How can a small helical protein complement a surface that mixes charged, polar and greasy side chains? Covering hydrophobic groups is generally favorable, but burying a polar group carries a cost unless a partner replaces the water it loses. This is the problem posed by our target, a bacterial CENP-V/GFA domain-containing protein.

Target sequence: MVRGSCLCGAVRFEIDQVRALTHCHCANCRKLTGAAFATYAHVDADKFRFVAGEDMTVAYESAPGSFRHRCKTCGCLTPGKASYLPTVSIPAGLLDDDPDVRPRLHVFTSSRAPWWTIQDDLPQHEKWVPGYEPKS

Starting minibinder, 72 residues: QTEEERFYRFAAREFEKFLAKGALDEYKELILEEAEERFGGDDSEAQEVYSVLFSIIFYAEGKLEERRRRAQ

This is the structural model for those sequences.
Amino acid sequence: MVRGSCLCGAVRFEIDQVRALTHCHCANCRKLTGAAFATYAHVDADKFRFVAGEDMTVAYESAPGSFRHRCKTCGCLTPGKASYLPTVSIPAGLLDDDPDVRPRLHVFTSSRAPWWTIQDDLPQHEKWVPGYEPKS
Amino acid sequence: QTEEERFYRFAAREFEKFLAKGALDEYKELILEEAEERFGGDDSEAQEVYSVLFSIIFYAEGKLEERRRRAQ
Repeated sequence: MVRGSCLCGAVRFEIDQVRALTHCHCANCRKLTGAAFATYAHVDADKFRFVAGEDMTVAYESAPGSFRHRCKTCGCLTPGKASYLPTVSIPAGLLDDDPDVRPRLHVFTSSRAPWWTIQDDLPQHEKWVPGYEPKS
Repeated sequence: QTEEERFYRFAAREFEKFLAKGALDEYKELILEEAEERFGGDDSEAQEVYSVLFSIIFYAEGKLEERRRRAQ
């Protein structure tokens, strides 16, 4: 079991298992976090639960039908209410316990911050999901 | 329903078909081709769609791996 919380502790959750950690370099993620990239934990929706503060989140519609959530008290990017998706993506910085998985890859490196250089050996994808190479 | 929401529901339905066959690579290819065709730009909307797609792909990977372990 992996616990997580926002900065002020109003939003708290529990995760049975994290499937993957990934680094996203897209412009949206950089603006949402104010960082060179965002790290997300990917979790099955049925392995995730709020234990406090689900009603303390506010939603921002970042694209039609796509929502990003924040704690309305401290502003942390948080998981949100369940949707039609089978998964929840969680900012990995909110995890209070080690998920026992490590980052697998970088995505959207075509949009990476020009002031930071990836220092690890993980696979890098310009924008496509892992394991797919577009035809030239 | 938005075009994005319809696409995500389509991806979930197609996953169930490919999970039954154990054809994860075919599923990935189908979903990536559809996403490229519908949302192939490089704008903010496209980036949000692809962010969601990564979660669906990892979910599908995990479910197929679970089935393989149970069959052993």

All structures and binding effects here are computed, not measured. Each design adds mutations to the running best, initially the starting minibinder. Target residues are always labelled as such; all others belong to the binder.

## Design 1: E48R/E61K

Does binding rise after E48R/E61K?

Prediction: No, it is expected to fall.

On helix 3, E48 hydrogen-bonds to target N28 and S62 and forms a salt bridge with target R68, while E61 pairs with target R104. R48 merely rests against target S66, and K61 has no stable partner. Reversing two charges that face arginines probably explains the loss.

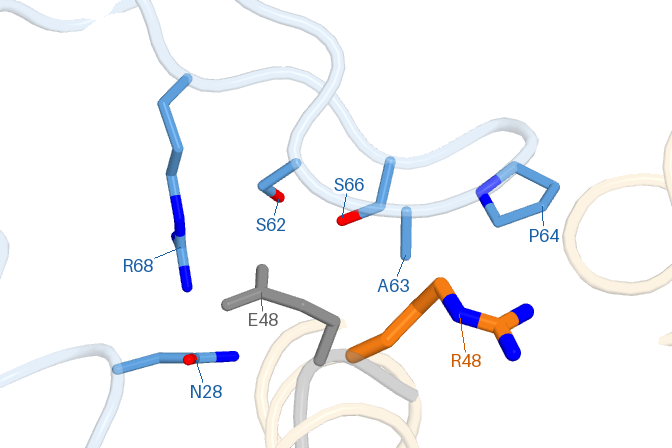
E48R near target N28, S62 and R68, with the old side chain gray, the new one orange and target residues blue. Here and below, any dashes link polar atoms that lie close in one sampled model; some don't hold up in repeat predictions, and the text doesn't count them.

## Design 2: E36N/K63Q

Does E36N/K63Q give the target a stronger partner than the running best?

Prediction: No, likely a weaker one.

On helix 2, N36 loses the contact E36 makes with target W128. On helix 3, Q63 removes a positive charge near target R19 and K47 and only grazes the surface. Less repulsion should help, so the cause of the decline is uncertain.

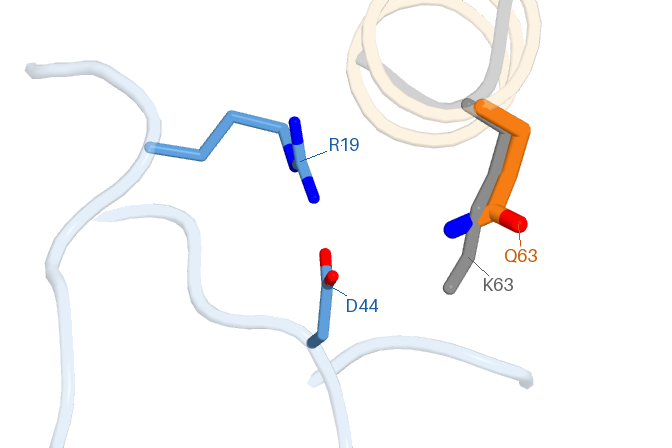
K63Q near target R19 and D44.

## Design 3: E29T/E36I

Does binding get worse or better with E29T/E36I?

Prediction: Most likely neither.

These helix 2 mutations give up a faint contact with target Y132 and packing against target W128, and some hydrogen bonds to target A27 and N28 disappear. L53 now meets target W128, which may compensate.

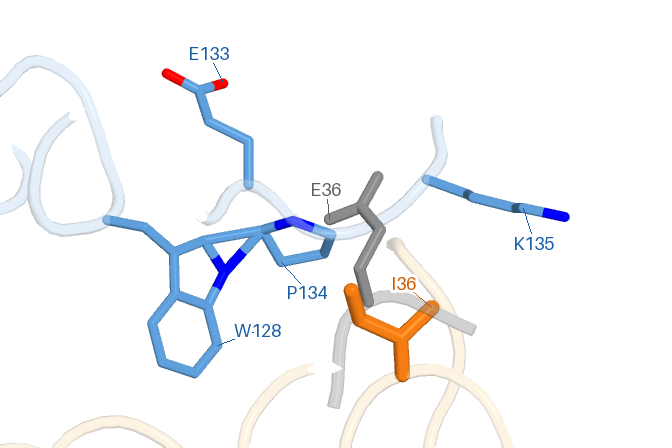
E36I near target W128 and P134.

## Design 4: K28R/E29R

Could K28R/E29R boost affinity for the target?

Prediction: No, binding likely stays level.

On helix 2, position 28 has no lasting contact before or after, and position 29 still only brushes target Y132. Neither arginine appears to find a useful partner.

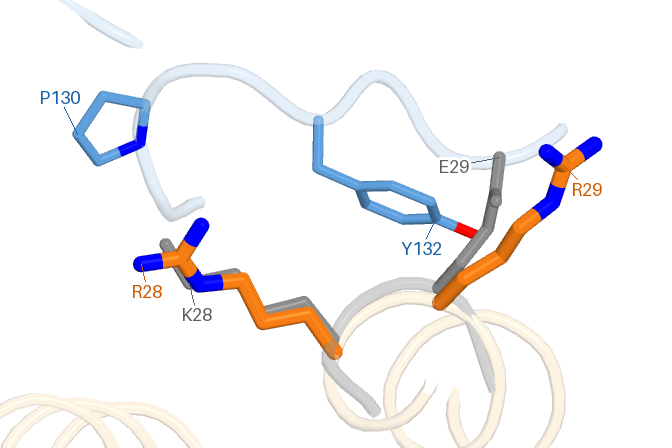
K28R/E29R near target P130 and Y132.

## Design 5: E36F/F58I

Would E36F/F58I bind any differently from the running best?

Prediction: Yes, more strongly in the model.

F36 lies against target W128 and P134, whereas glutamate reaches only the tryptophan. On helix 3, the smaller I58 keeps target H42 and trades target A20, T22, R104 and P130 for target R19. An aromatic ring plausibly suits the tryptophan and proline patch, but either mutation could supply the gain. This becomes the running best.

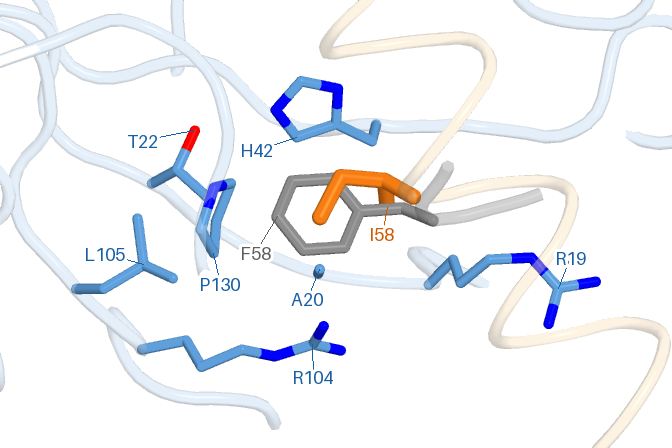
F58I near target R19, T22, H42 and R104.

## Design 6: I58E/E66Y

Should I58E/E66Y be avoided?

Prediction: Yes, computed binding drops sharply.

In the running best, I58 sits against target R19 and H42, and E66, farther along helix 3, forms a salt bridge with target R19. The variant cannot be placed reliably on the target, so its contacts are unknown. Burying a new charge and removing an ion pair are both possible causes.

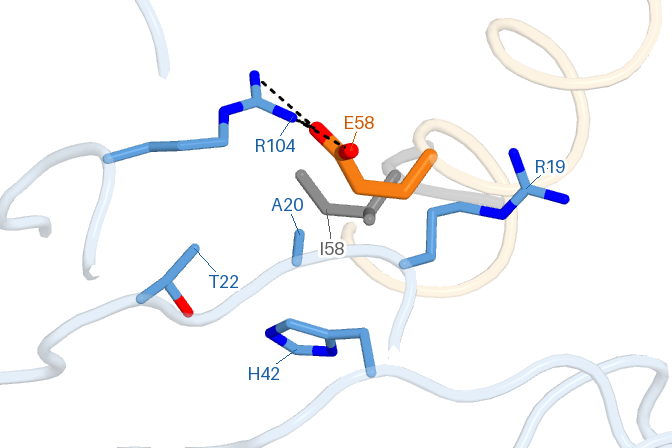
I58E with target R19, H42 and R104.

## Design 7: K28Q/F54M

Does binding rise after K28Q/F54M?

Prediction: No, it is expected to stay flat.

Q28 loses the contact K28 now makes with target Y132. On helix 3, M54 retains target T22, V107 and W128 but releases target H42 and P130, while S55 gains hydrogen bonds to target H42 and T87. Methionine seems an adequate hydrophobic substitute, though neither mutation is kept.

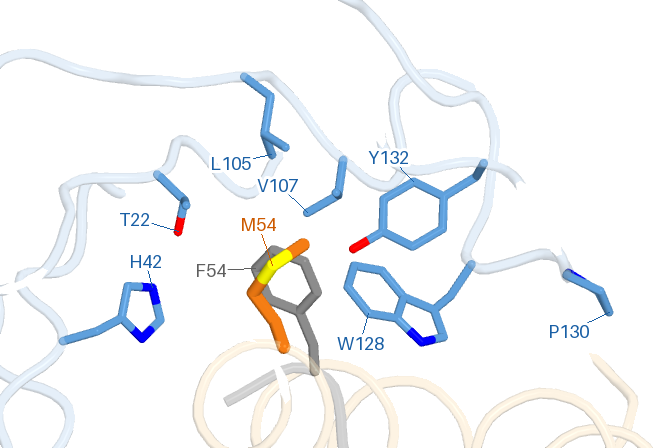
F54M near target T22, H42, V107 and W128.

## Design 8: F18Y/K21E

Does F18Y/K21E give the target a stronger partner?

Prediction: Yes, likely a stronger one.

Neither helix 1 position holds a contact with the target, before or after. Elsewhere, F54 gains target V129 and L53 loses target W128. These shifts do not explain the improvement, which might arise within the binder's own fold. Both mutations join the running best.

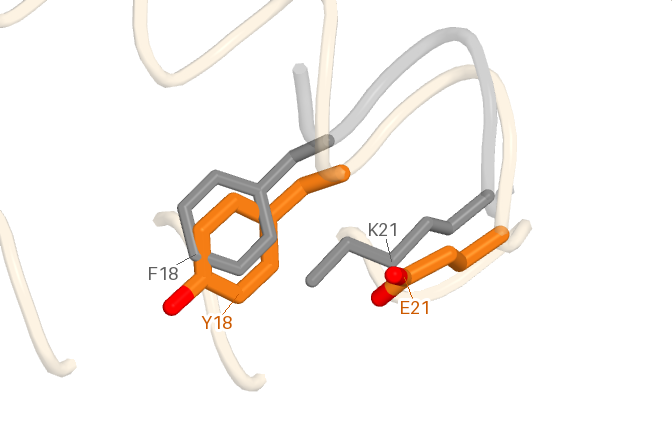
F18Y/K21E, with no target residue close enough to draw.

## Design 9: L32H/E33Y

Does binding get worse or better with L32H/E33Y?

Prediction: Worse, most likely.

On helix 2, H32 keeps leucine's contacts with target V129 and Y132 and adds target W128 and P134. Y33 loses a glancing contact with target Y132. Histidine touches more residues, but its polar ring may suit this hydrophobic patch less well.

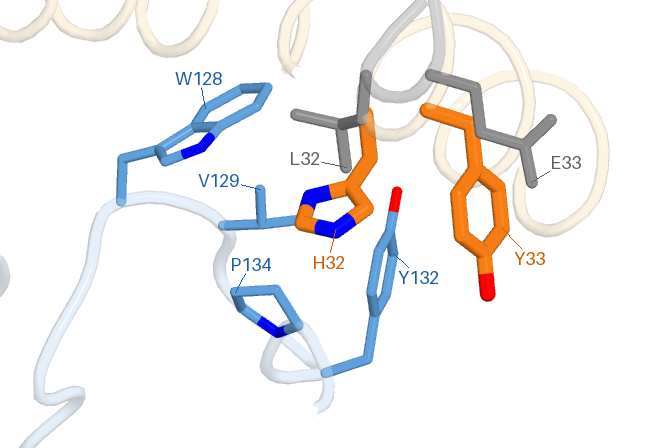
L32H/E33Y near target W128, V129, Y132 and P134.

## Design 10: F36W/E66Y

Could F36W/E66Y boost affinity for the target?

Prediction: No, it likely reduces binding greatly.

The bulkier W36 keeps target P134 but loses target W128, and Y66 forfeits the salt bridge to target R19. Design 6 shares both E66Y and a steep predicted decline, which casts suspicion on the lost bridge, although E66Y is never tested alone.

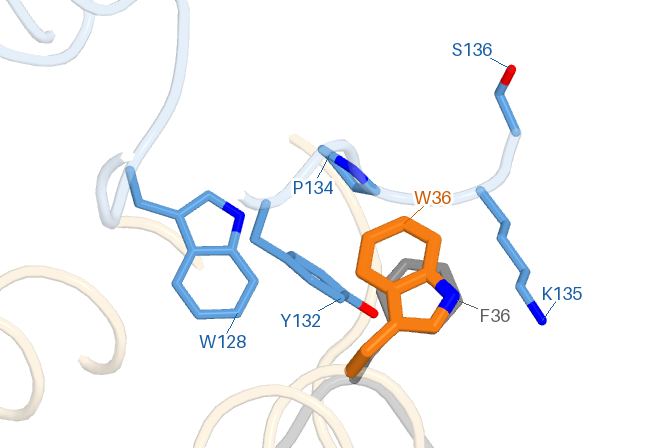
F36W near target W128 and P134.

## Design 11: F15L/S51N

Would F15L/S51N bind any differently from the running best?

Prediction: Yes, more strongly in the model.

Position 15, on helix 1, has no stable target contact with either side chain. On helix 3, S51 grazes target R68, while the longer N51 also brushes target C24, C26, C29 and F108. Asparagine may fill this space better, but such light contacts cannot settle which mutation helps. Both are carried forward.

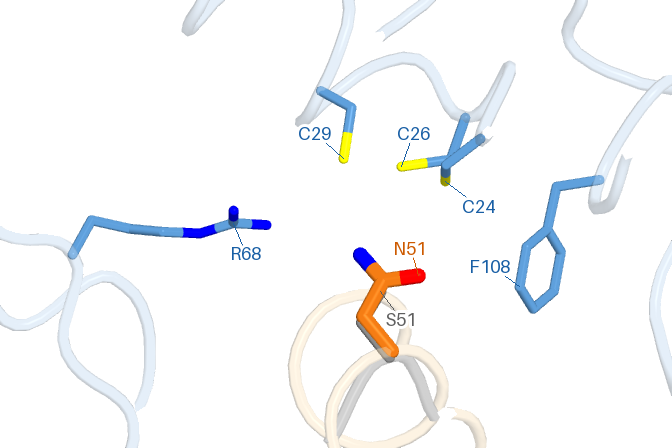
S51N near target C24, C26, C29, R68 and F108.

## Design 12: Y8F/E48Q

Should Y8F/E48Q be avoided?

Prediction: Yes, computed binding drops.

On helix 1, F8 still lies against target Y84 and L85 but lacks the hydroxyl that bonds to target S66. Q48 keeps its hydrogen bond to target S62 but loses the one to target N28 and the salt bridge with target R68. Preserving shape seems insufficient when the polar chemistry changes.

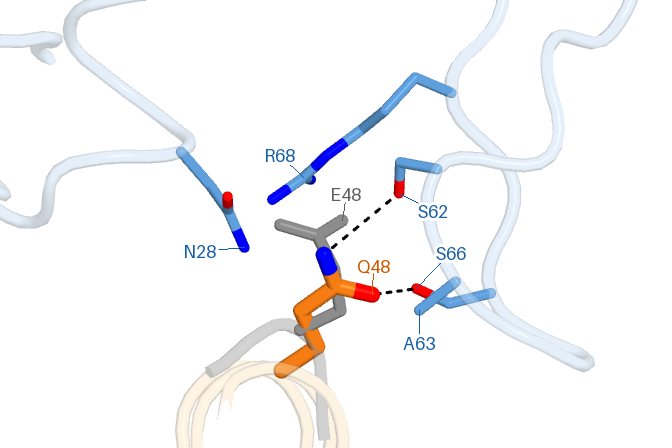
E48Q near target N28, S62 and R68.

## Design 13: G22N/I57A

Does binding rise after G22N/I57A?

Prediction: No, it is expected to fall.

Loop position 22 stays out of the interface. On helix 3, A57 loses a light touch on target V129, and elsewhere Y8 loses its bond to target S66. These modest changes leave the cause unclear; replacing a loop glycine or trimming isoleucine might unsettle the fold.

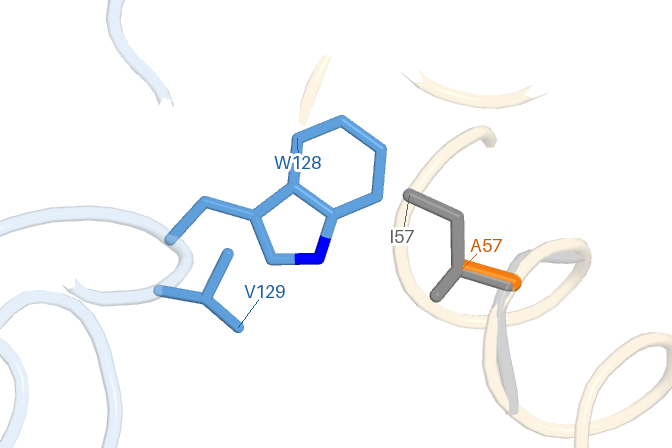
I57A near target W128 and V129.

## Design 14: A35F/I57A

Does A35F/I57A give the target a stronger partner?

Prediction: No, likely a weaker one.

F35 adds a contact from helix 2 to target W128, and position 57 shifts from target V129 to target Y132. However, L32 loses target W128 and F54 loses target V107. The new ring may displace useful packing, or I57A, shared with design 13, may be the liability.

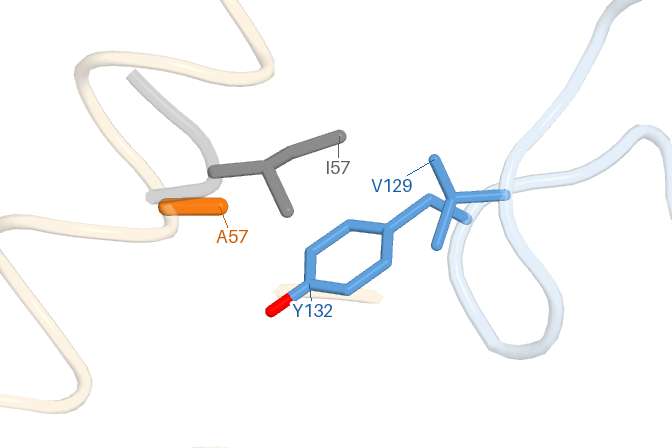
I57A near target V129 and Y132.

## Design 15: V49W/V52E

Does binding get worse or better with V49W/V52E?

Prediction: Worse, most likely.

On helix 3, W49 newly reaches target A63 and P64, hydrogen-bonding to the proline's backbone. E52 exchanges valine's packing against target L85 for a hydrogen bond to target S66. The added bonds may not repay the cost of putting a charge in a greasy spot.

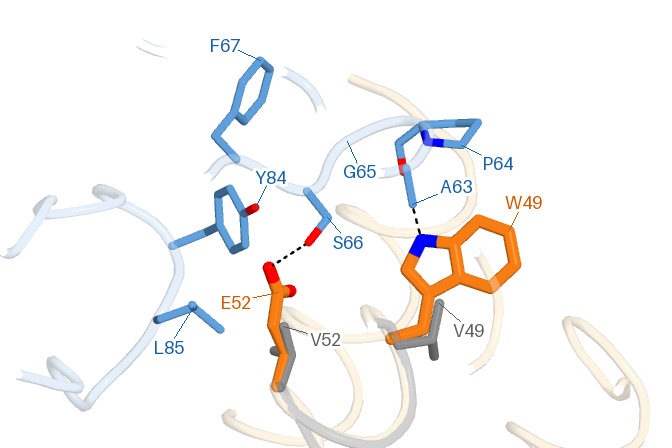
V49W/V52E near target A63, P64, S66 and L85.

## Design 16: L32H/E61R

Could L32H/E61R boost affinity for the target?

Prediction: No, it likely reduces binding.

H32 retains leucine's contacts, reaches target P134 and hydrogen-bonds to target Y132. R61, however, replaces the salt bridge to target R104 with a pairing of like charges. Repulsion is a plausible cause, though L32H may contribute, as it may in design 9.

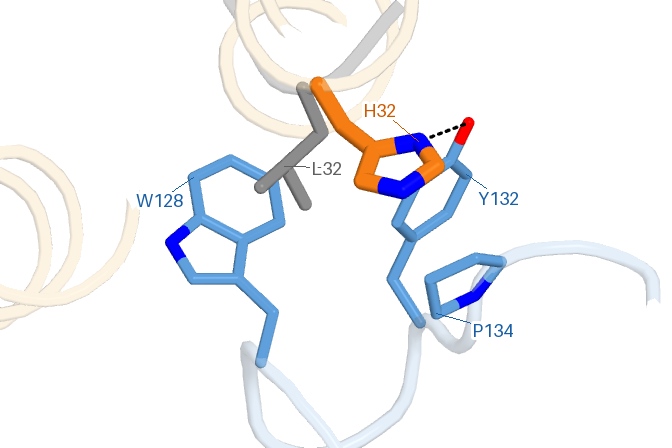
L32H near target W128, Y132 and P134.

## Design 17: D25E/S55R

Would D25E/S55R bind any differently from the running best?

Prediction: No, essentially no differently in the model.

Position 25, on helix 2, remains without a partner. On helix 3, S55 skims target H42, T87 and S89, whereas R55 settles against target S89. There appears to be room for a long side chain, but little reward.

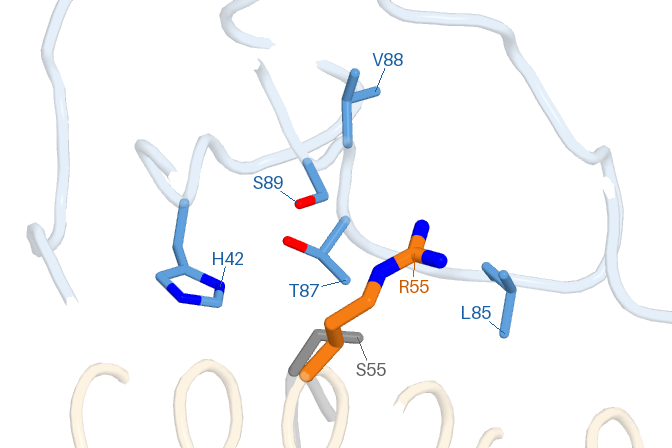
S55R near target H42, T87 and S89.

## Design 18: R9F/E29D

Should R9F/E29D be avoided?

Prediction: Yes, computed binding drops.

On helix 1, F9 meets target Y84 just as arginine does. The shorter D29 still brushes target Y132 but no longer reaches target K135. The contacts explain little, though aspartate's poor helix-forming tendency could matter.

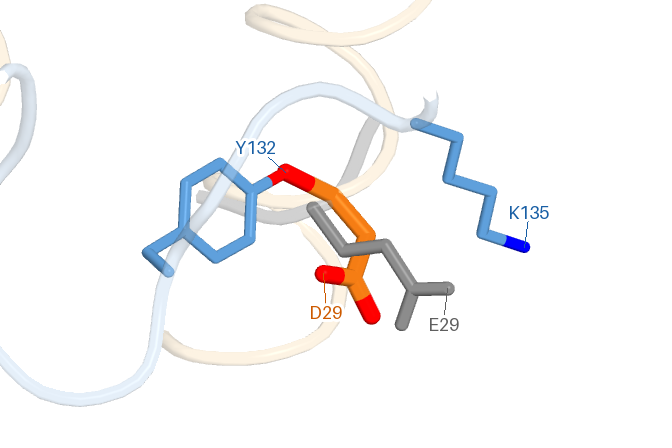
E29D near target Y132 and K135.

## Design 19: E48A/V52F

Does binding rise after E48A/V52F?

Prediction: No, it is expected to fall.

A48 cannot make glutamate's bonds to target N28, S62 and R68. F52 keeps valine's contact with target L85, but Y8 loses target S66 and Y84. The missing polar network probably hurts, and the larger ring may also crowd Y8.

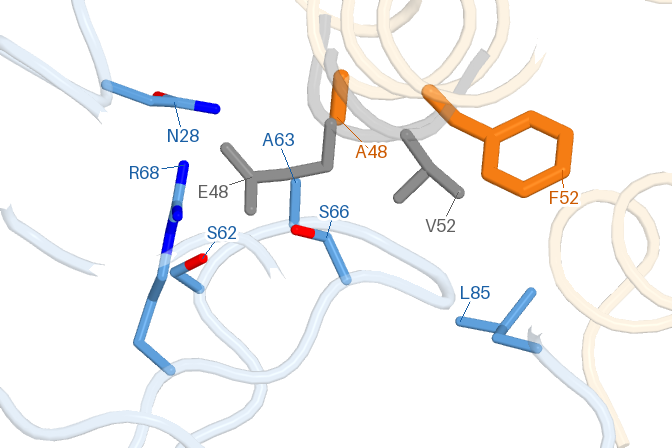
E48A/V52F near target N28, S62, R68 and L85.

## The overall best

Design 11 is the overall best, carrying F15L/F18Y/K21E/E36F/S51N/F58I. It is predicted to be a far better binder than the start, and its interface is modelled with confidence.

Final sequence: QTEEERFYRFAARELEKYLAEGALDEYKELILEEAFERFGGDDSEAQEVYNVLFSIIIYAEGKLEERRRRAQ

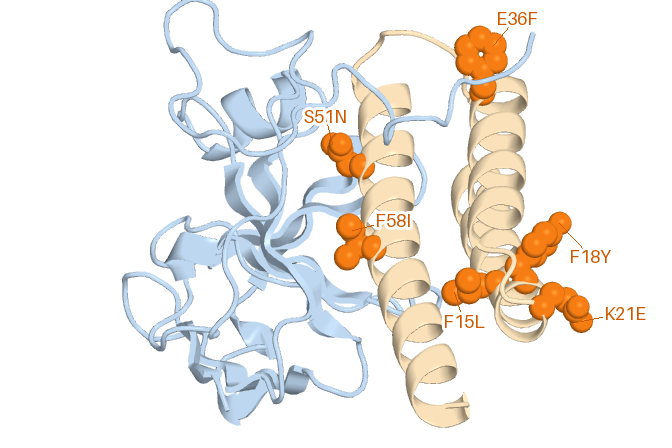
The whole final complex, with the target pale blue, the binder pale orange and side chains that differ from the start as orange spheres.

## What this target wants

The predictions favor an interface centered on helix 3, with glutamates facing arginines: E48 with target R68, E61 with target R104 and E66 with target R19. E48 also hydrogen-bonds to target N28 and S62. Every design that replaces one of these glutamates fares worse, although each changes two positions at once.

Around these charges, the predictions favor hydrophobic packing. V52 meets target L85, F54 covers target T22, H42, V107 and V129, and I58 rests on target H42. From helix 2, L32 and F36 together cover target W128, Y132 and P134. From helix 1, Y8 offers a ring to target Y84 and L85 and a hydroxyl to target S66. L15, Y18, E21 and N51 are worth keeping, though their individual contributions are unresolved. Methionine at 54 and arginine at 55 appear tolerated.

The predictions argue against neutralizing or reversing the paired glutamates, and suggest caution with acidic residues at 52 or 58, histidine at 32, tryptophan at 36 and alanine at 57. Extra contacts alone are a poor guide: the favored design keeps charges paired and hydrophobic patches covered by side chains that fit.